The target is a DUF7344 domain-containing protein from Haloarculaceae, and the sequence used here may represent a single domain of it: MDGERGRREIERVLADRRRRYLLYCLHLHSTPQPLPDIADQVTVWETSDPATERLDERLEIYLSLYHDHLPELVEAGVVTYRQTEDDVDWDGRVTPERLDSRLERRLCEELDALLDAETCTFDCDDGGDIEP

Its binding site is largely helical and is approached by an 84-residue minibinder, which starts from this sequence: SYGGPNEVRVERVFVDDGQNYSLTAEAERDEEDPDIWNAVLTLVNLDKDEVVAEIEKEVRGDSREAVAAKAEDMIQRFIAVLQR

Modelled complex:
């Protein structure tokens, strides 16, 4: 009942690529995740370069996440943001079970492609934080 | 004359790793949508006389004062990120 309206809202906010990338960072790492670290990862995914080599993009992405995208994700009840810590966490009130199975598959495929492009795998000694 | 009601300029000079920098945000009100301002943030290494970064960002605000406050916040967050 309210799940259908919540599902449509989540699908709307997930239409934006950078919002999806932010959520992938929360999925892949321990939360809360510092917003600057999220911006650095998004920079790598958008440019194929380390964030330290793309200062212009790094800064534009950070400001875009803070000013344009976090408000939408917070309003939709997907994440929480702590101003003092400058970090993002999943919203404990809403579970991600509200995703359509077709959309969920597309998100998984997008994330897999991003991880393949980095040539980094989760079977590295230090990369084992992500478990289904 | 200087910076009319449709212009904002905010600047901060700071030191990082022993070098002097200037970070400037210059915003102009959009000609078609008066609530949108087009900002350019420019980071200059003053010791090397070198532009290190230049980014464009739309800023929403219904007054010059609101946009100036946002520009100042963007600059402060930028500097905090750089100095982490």
């Amino acid at each position: 009942m309210d799940g259908e309206r919540g599902r449509r809202e989540i699908e709307r906010v997930l239409a934006d690529r950078r919002r999806r990338y932010l959520l992938y960072c929360l999925h892949l790492h321990s939360t809360p995740q510092p917003l600057p670290d999220i911006a650095d990862q998004v920079t790598v995914w958008e440019t194929s370069d380390p964030a330290t080599e793309r200062l212009d993009e790094r800064l534009e992405i950070y400001l875009s996440l803070y000013h344009d995208h976090l408000p939408e994700l917070v309003e939709a009840g997907v994440v929480t943001y702590r101003q003092t810590e400058d970090d993002v966490d999943w919203d404990g009130r809403v579970t991600p079970e509200r995703l359509d199975s077709r959309l969920e598959r597309r998100l998984c495929e997008e994330l897999d492609a991003l991880l393949d492009a980095e040539t980094c795998t989760f079977d590295c000694d230090d990369g084992g934080d992500i478990e289904p | 004359s200087y910076g009319g009601p449709n212009e904002v300029r905010v600047e901060r000079v700071f030191v990082d790793d022993g070098q002097n920098y200037s970070l400037t945000a210059e915003a102009e009100r959009d000609e078609e949508d008066p609530d949108i301002w087009n900002a350019v943030l420019t980071l200059v290494n003053l010791d090397k006389d070198e532009v290190v970064a230049e980014i464009e960002k739309e800023v929403r605000g219904d007054s010059r004062e609101a946009v100036a406050a946002k520009a100042e916040d963007m600059i402060q967050r930028f500097i905090a990120v750089l100095q982490r």

The site combines the hydrophobic target residues Pro36, Leu55, Leu59 and Leu63 with the rings of Tyr62, Tyr66 and His67 and the acidic Asp56, Asp68 and Asp86. The binder meets it mainly through its fourth strand and its helix. All structures and changes in binding described here are computational predictions rather than experimental observations. Each mutant is built on and compared with the current lead, initially the starting design.

The first mutant is Glu54→Tyr/Asp73→Thr. Glu54, on the fourth strand, forms a backbone hydrogen bond to target Asp56, while the helical Asp73 only grazes target Tyr66 and His67. The mutant ranks worse and has no reliably predicted binding mode. Threonine's low helix propensity may contribute, but the two replacements cannot be separated.

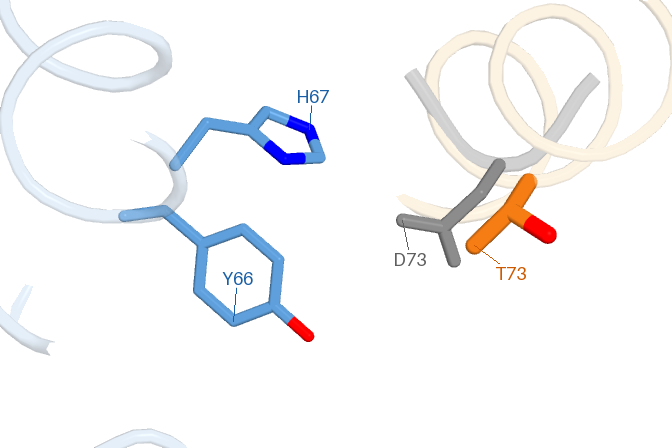
Asp73→Thr is shown with the old side chain in gray, the new one in orange, and target Tyr66 and His67 in blue. Throughout, dashed lines are the polar contacts of just the one model drawn; the description keeps to bonds found in a majority of the models.

Lys57→Met/Arg77→Tyr replaces two basic residues. Lys57 lies against target Leu63 and pairs with Asp68; Arg77 packs against and hydrogen-bonds to target Tyr62 and Tyr66, and pairs with Asp86. The modelled interaction gets far weaker. No dependable complex emerges, plausibly because neither neutral side chain can maintain a salt bridge.

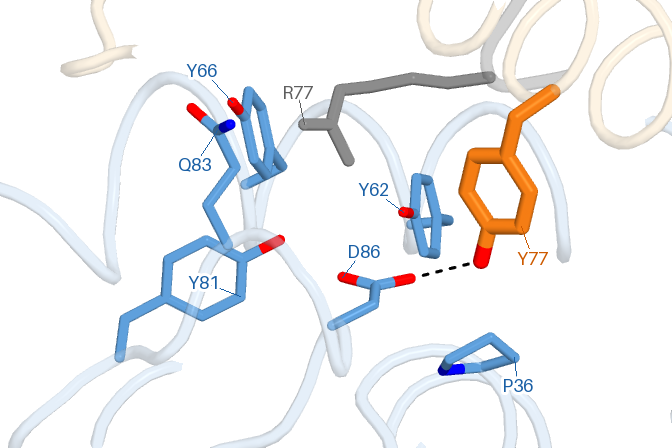
Arg77→Tyr is shown with target Pro36, Tyr62, Tyr66, Tyr81, Gln83 and Asp86.

Met74→Val/Val81→Phe alters the helix, where Met74 touches target Leu63 and His67, and Val81 touches target Tyr62. The ranking is essentially unchanged, and the current lead stays. Val74 keeps methionine's partners, and Phe81 adds target Pro36, Arg58 and Leu59. Losses elsewhere, including the hydrogen bond from Arg77 to target Tyr62, may offset this broader packing.

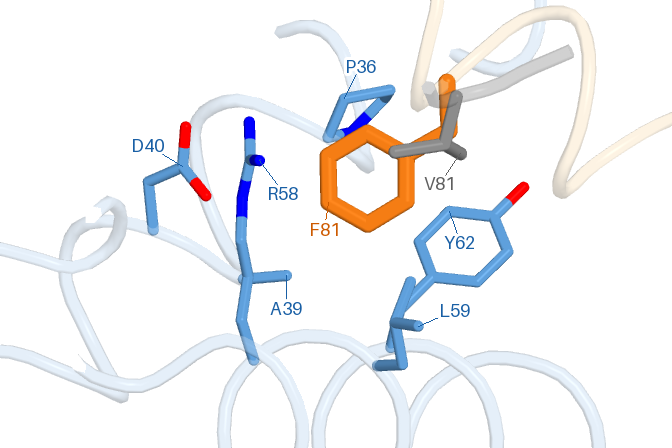
Val81→Phe appears beside target Pro36, Arg58, Leu59 and Tyr62.

Leu41→Val shortens a third-strand residue that only brushes target Leu63. This mutant ranks far better and becomes the current lead. Val41 has no persistent target contact, but binder Lys57, Phe78 and Val81 gain packing against target His67, Tyr62 and Pro36, respectively. The benefit is probably indirect: valine suits strands, and its smaller volume may let neighbouring side chains settle against the target.

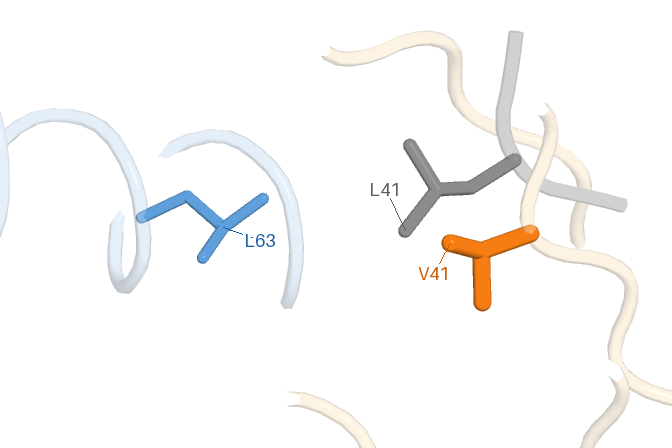
Leu41→Val is shown with target Leu63.

In Met74→Val/Val81→Ile, the outgoing methionine contacts target Leu63. Val81 now sits among target Pro36, Arg58, Leu59 and Tyr62, with a backbone hydrogen bond to that arginine. The pair is predicted to diminish binding greatly, and the binder cannot be placed with confidence. Val74 is tolerated alongside Phe81, which casts suspicion on Ile81, although that comparison comes from a design lacking Val41.

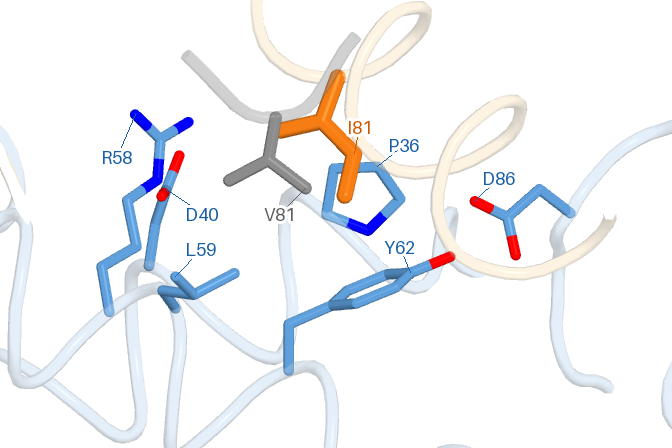
Val81→Ile is drawn with target Pro36, Arg58, Leu59 and Tyr62.

Asp16→Ile/Arg60→Pro changes residues on the first and fourth strands, neither in lasting contact with the target. The modelled interaction gets stronger, and both replacements are carried forward. The new residues also stay clear of the target, and Lys57 loses its packing against target His67, so the contacts do not explain the gain. An effect on the binder's own fold is possible.

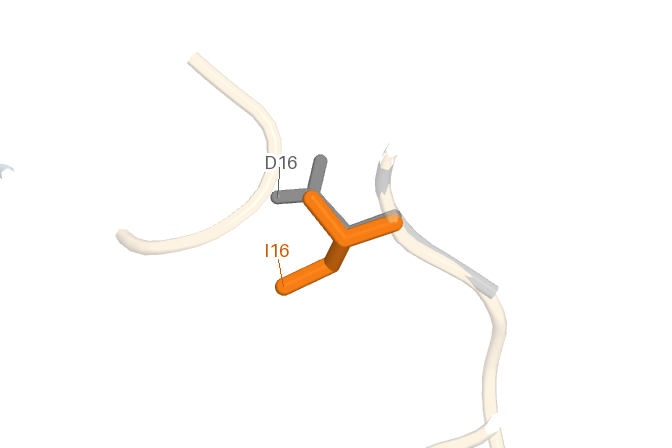
Asp16→Ile is shown with no target residue near enough to be drawn.

Val52→Trp/Ala53→Trp enlarges adjacent fourth-strand residues that both touch target Leu55, with Ala53 also meeting target Asp56. The mutant is expected to be a far weaker binder. Its placement is uncertain, but two indole rings may be too bulky where this strand approaches the target helix.

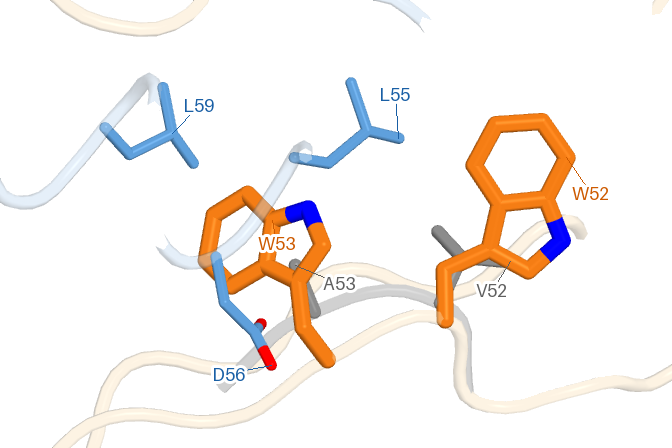
Val52→Trp/Ala53→Trp appears with target Leu55, Asp56 and Leu59.

Phe78→Val/Val81→Asp concerns the hydrophobic face of the helix. Phe78 rests on target Leu59, Tyr62 and Leu63, and Val81 on target Pro36, Arg58, Leu59 and Tyr62. The mutant ranks far worse. The binder shifts, leaving Val78 just grazing target Leu63 and Asp81 touching only target Tyr62. A carboxylate in a largely nonpolar patch is a likely cost, though its effect is not isolated.

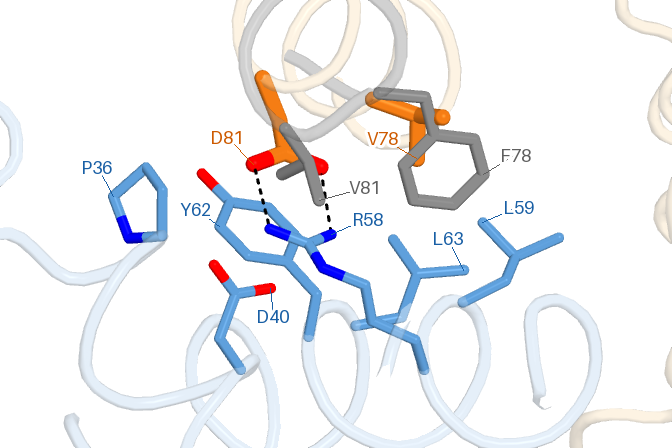
Phe78→Val/Val81→Asp is shown with target Pro36, Arg58, Leu59, Tyr62 and Leu63.

Ala53→Trp is next made alone, replacing the small residue that meets target Leu55 and Asp56. It is predicted to diminish binding sharply. Trp53 reaches target Asp56 and Leu59, but the rest of the strand loosens: binder Glu54, Ile55 and Lys57 lose interactions with target Asp56, Leu59 and Leu63, respectively. The large ring probably wedges the strand away from the target.

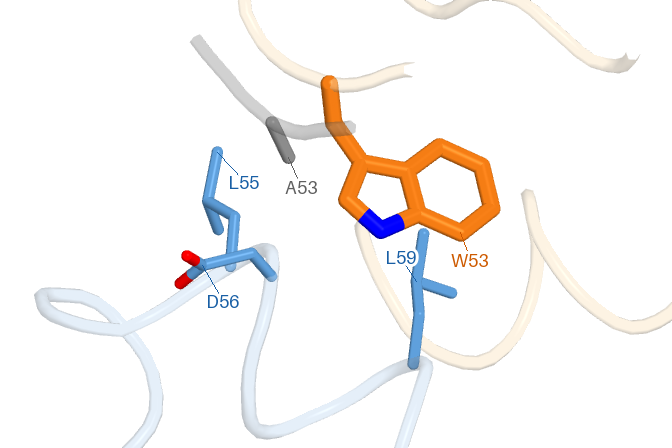
Ala53→Trp is drawn beside target Leu55, Asp56 and Leu59.

Met74→Leu/Val81→Leu revisits the methionine on target Leu63 and the valine among target Pro36, Arg58, Leu59 and Tyr62. The pair is predicted to boost binding, and this mutant becomes the current lead. Both leucines retain those partners. Binder Leu43 now reaches target Leu55 and Leu59, while Arg77 gains a hydrogen bond to the backbone of target Gln83 and loses one to Tyr66. Leucine favours helices and may improve the hydrophobic fit, but neither replacement can be credited alone.

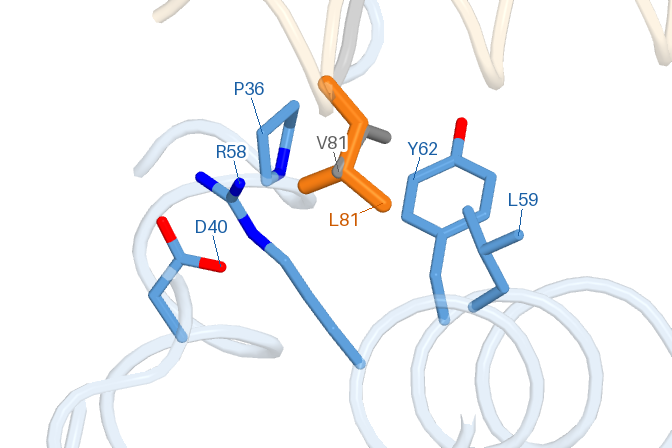
Val81→Leu appears with target Pro36, Asp40, Arg58, Leu59 and Tyr62.

Arg77→Phe exchanges a charged side chain for an aromatic one. In the current lead, Arg77 lies against target Tyr62 and Tyr66, hydrogen-bonds to target Tyr62, Tyr81 and the Gln83 backbone, and forms a salt bridge with target Asp86. The modelled interaction gets much weaker. The binder adopts a different orientation, with Phe77 against target Tyr66 and Gln83. Ring packing apparently cannot substitute for the charge and hydrogen bonds of the guanidinium group.

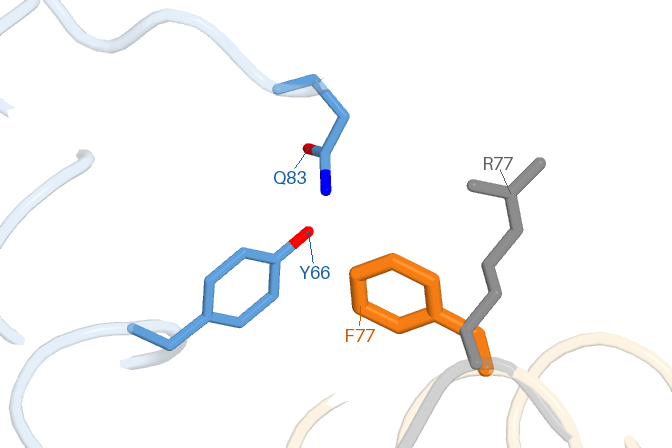
Arg77→Phe is shown on superimposed binders with target Tyr66 and Gln83.

Arg77→Asn/Arg84→Leu replaces the same arginine together with one at the binder's C terminus, which touches target Pro36 and pairs with Asp37. This mutant ranks far worse, and no convincing complex is predicted. Asparagine is probably too short to reach all of arginine's partners, and neither new residue can complement an aspartate's charge.

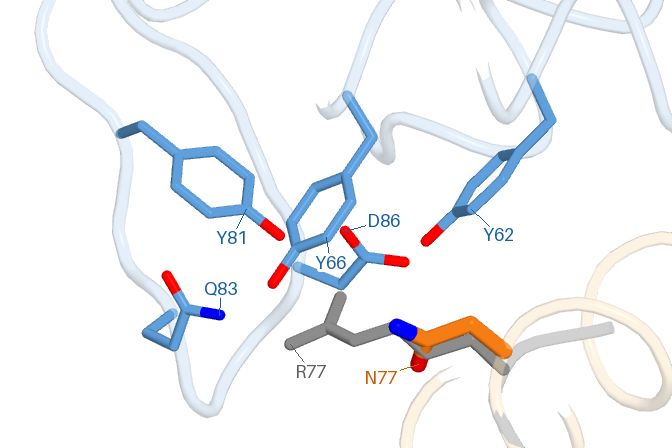
Arg77→Asn is drawn with target Tyr62, Tyr66, Tyr81, Gln83 and Asp86.

Ala53→Phe/Arg84→Trp introduces rings in place of the alanine beside target Asp56 and the arginine beside target Pro36 and Asp37. A much weaker binder is expected, and its position on the target is unresolved. Crowding at binder position 53 would agree with the tryptophan result there, and removing the terminal salt bridge may add to the cost.

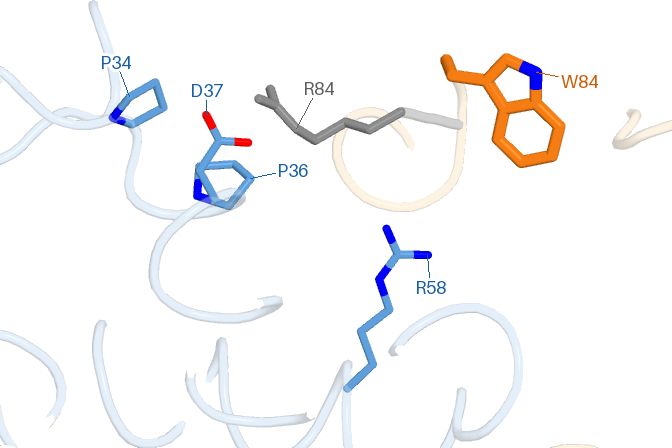
Arg84→Trp appears with target Pro34, Pro36, Asp37 and Arg58.

Arg77→His/Phe78→His alters the arginine that links the target's tyrosines and Asp86, along with the phenylalanine on target Leu59, Tyr62 and Leu63. The modelled interaction gets weaker. In a shifted complex, His77 touches target Tyr66, Gln83 and Asp86 and hydrogen-bonds to target Tyr81, while His78 meets target Leu63, Tyr66 and His67, hydrogen-bonding to the last. These contacts seem not to compensate for the lost salt bridge, histidine being shorter than arginine and mostly neutral.

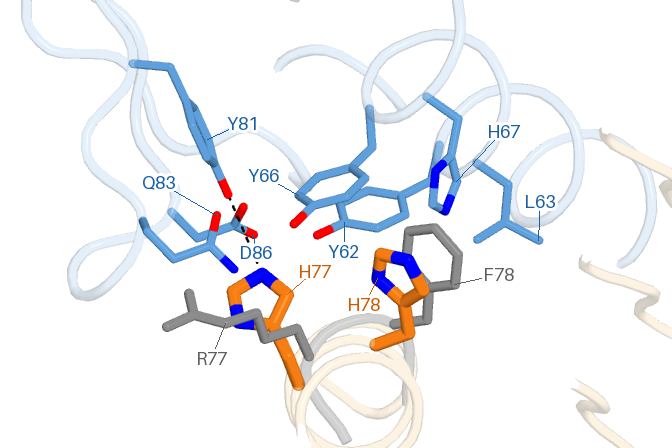
Arg77→His/Phe78→His is shown on superimposed binders with target Tyr62, Leu63, Tyr66, His67, Tyr81, Gln83 and Asp86.

Leu43→Glu/Arg77→Phe changes the third-strand leucine on target Leu55 and Leu59 and the arginine paired with target Asp86. The mutant ranks far worse and yields no trustworthy placement. Phe77 alone already carries a large penalty, so any added cost of putting glutamate against two leucines remains uncertain.

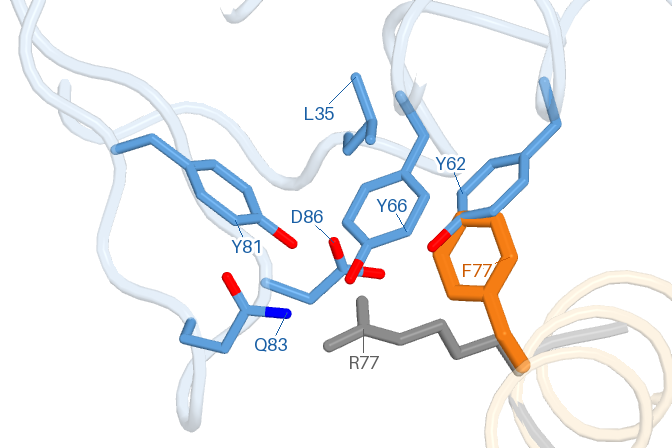
Arg77→Phe is drawn with target Leu35, Tyr62, Tyr66, Tyr81, Gln83 and Asp86.

Arg12→Lys/Phe78→Gly combines a first-strand position lacking stable target contact with the ring that covers target Leu59, Tyr62 and Leu63. Predicted binding stays about the same, and the current lead is retained. Lys12 remains off the interface and Gly78 scarcely reaches target Leu59, but binder Val41 and Leu82 pick up target Leu63 and Leu55, respectively. Such repacking may compensate, suggesting that the ring is less essential than its contacts imply.

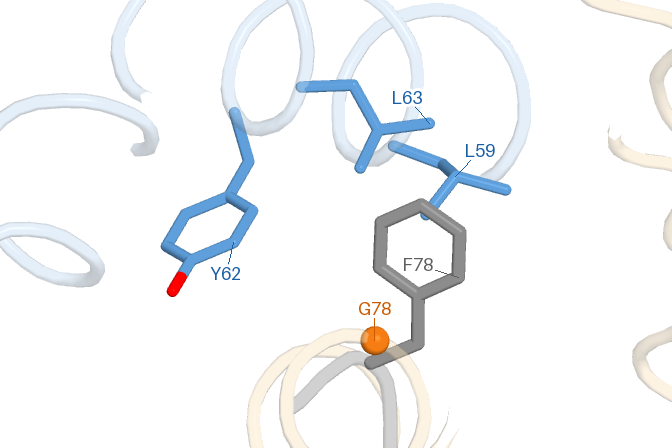
Phe78→Gly appears with target Leu59, Tyr62 and Leu63.

Leu81→Ile/Leu82→Asp modifies the end of the helix, where Leu81 contacts target Pro36, Arg58, Leu59 and Tyr62, and Leu82 contacts target Leu59. The pair is predicted to diminish binding greatly. Ile81 keeps only target Pro36 and Arg58, and Asp82 forms a salt bridge with that arginine. Both positions, along with binder Leu43, lose target Leu59, and this loss of hydrophobic packing probably outweighs the new charge pair.

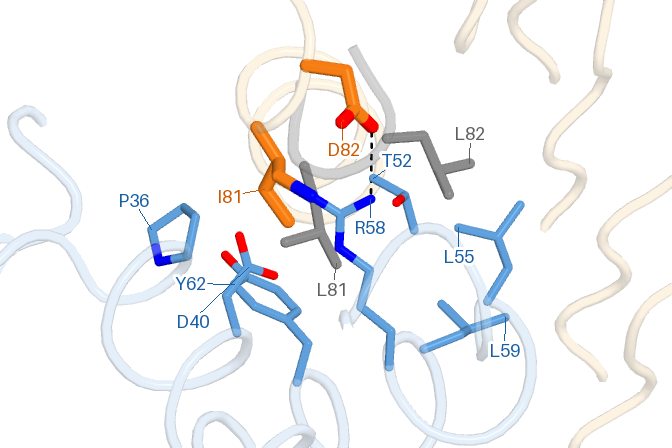
Leu81→Ile/Leu82→Asp is shown with target Pro36, Leu55, Arg58, Leu59 and Tyr62.

The best design overall carries Asp16→Ile/Leu41→Val/Arg60→Pro/Met74→Leu/Val81→Leu. It ranks far better than the starting design and has a confidently predicted interface. Its sequence is: SYGGPNEVRVERVFVIDGQNYSLTAEAERDEEDPDIWNAVVTLVNLDKDEVVAEIEKEVPGDSREAVAAKAEDLIQRFIALLQR

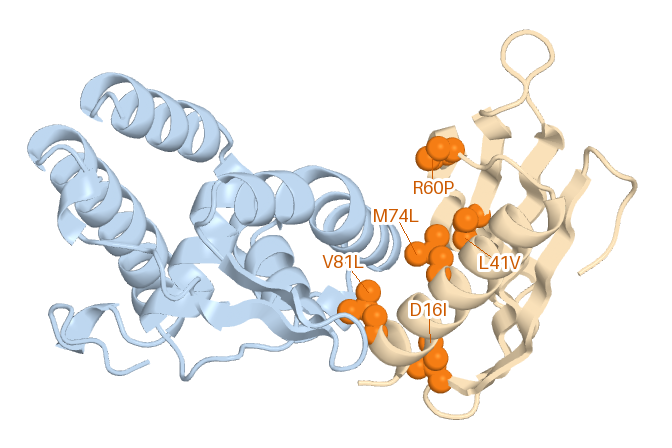
The whole final complex shows the target in pale blue and the binder in pale orange, with side chains that differ from the start as orange spheres.

The predictions favour a binder that covers target Leu55, Leu59 and Leu63 with hydrophobic side chains, supplied here by Leu43, Val52 and Ile55 on the sheet and Leu74, Phe78, Leu81 and Leu82 on the helix. Leucines at binder positions 74 and 81 are the best pairing tried, whereas position 78 can give up its ring with little predicted change. Around this patch, binder Lys57, Arg77 and Arg84 offer positive charges to target Asp68, Asp86 and Asp37, respectively. The evidence is clearest for Arg77, which also engages the target's tyrosines: every mutant lacking it ranks worse. Away from direct contact, the predictions favour valine at binder position 41 and the Ile16/Pro60 pair.

They argue against a bulky ring in place of binder Ala53 and against giving up Arg77. Less certainly, since these replacements occur only in combination, they disfavour removing the binder's charges at positions 57 and 84, isoleucine at position 81, and acidic side chains at positions 43, 81 and 82, which face the target's hydrophobic patch.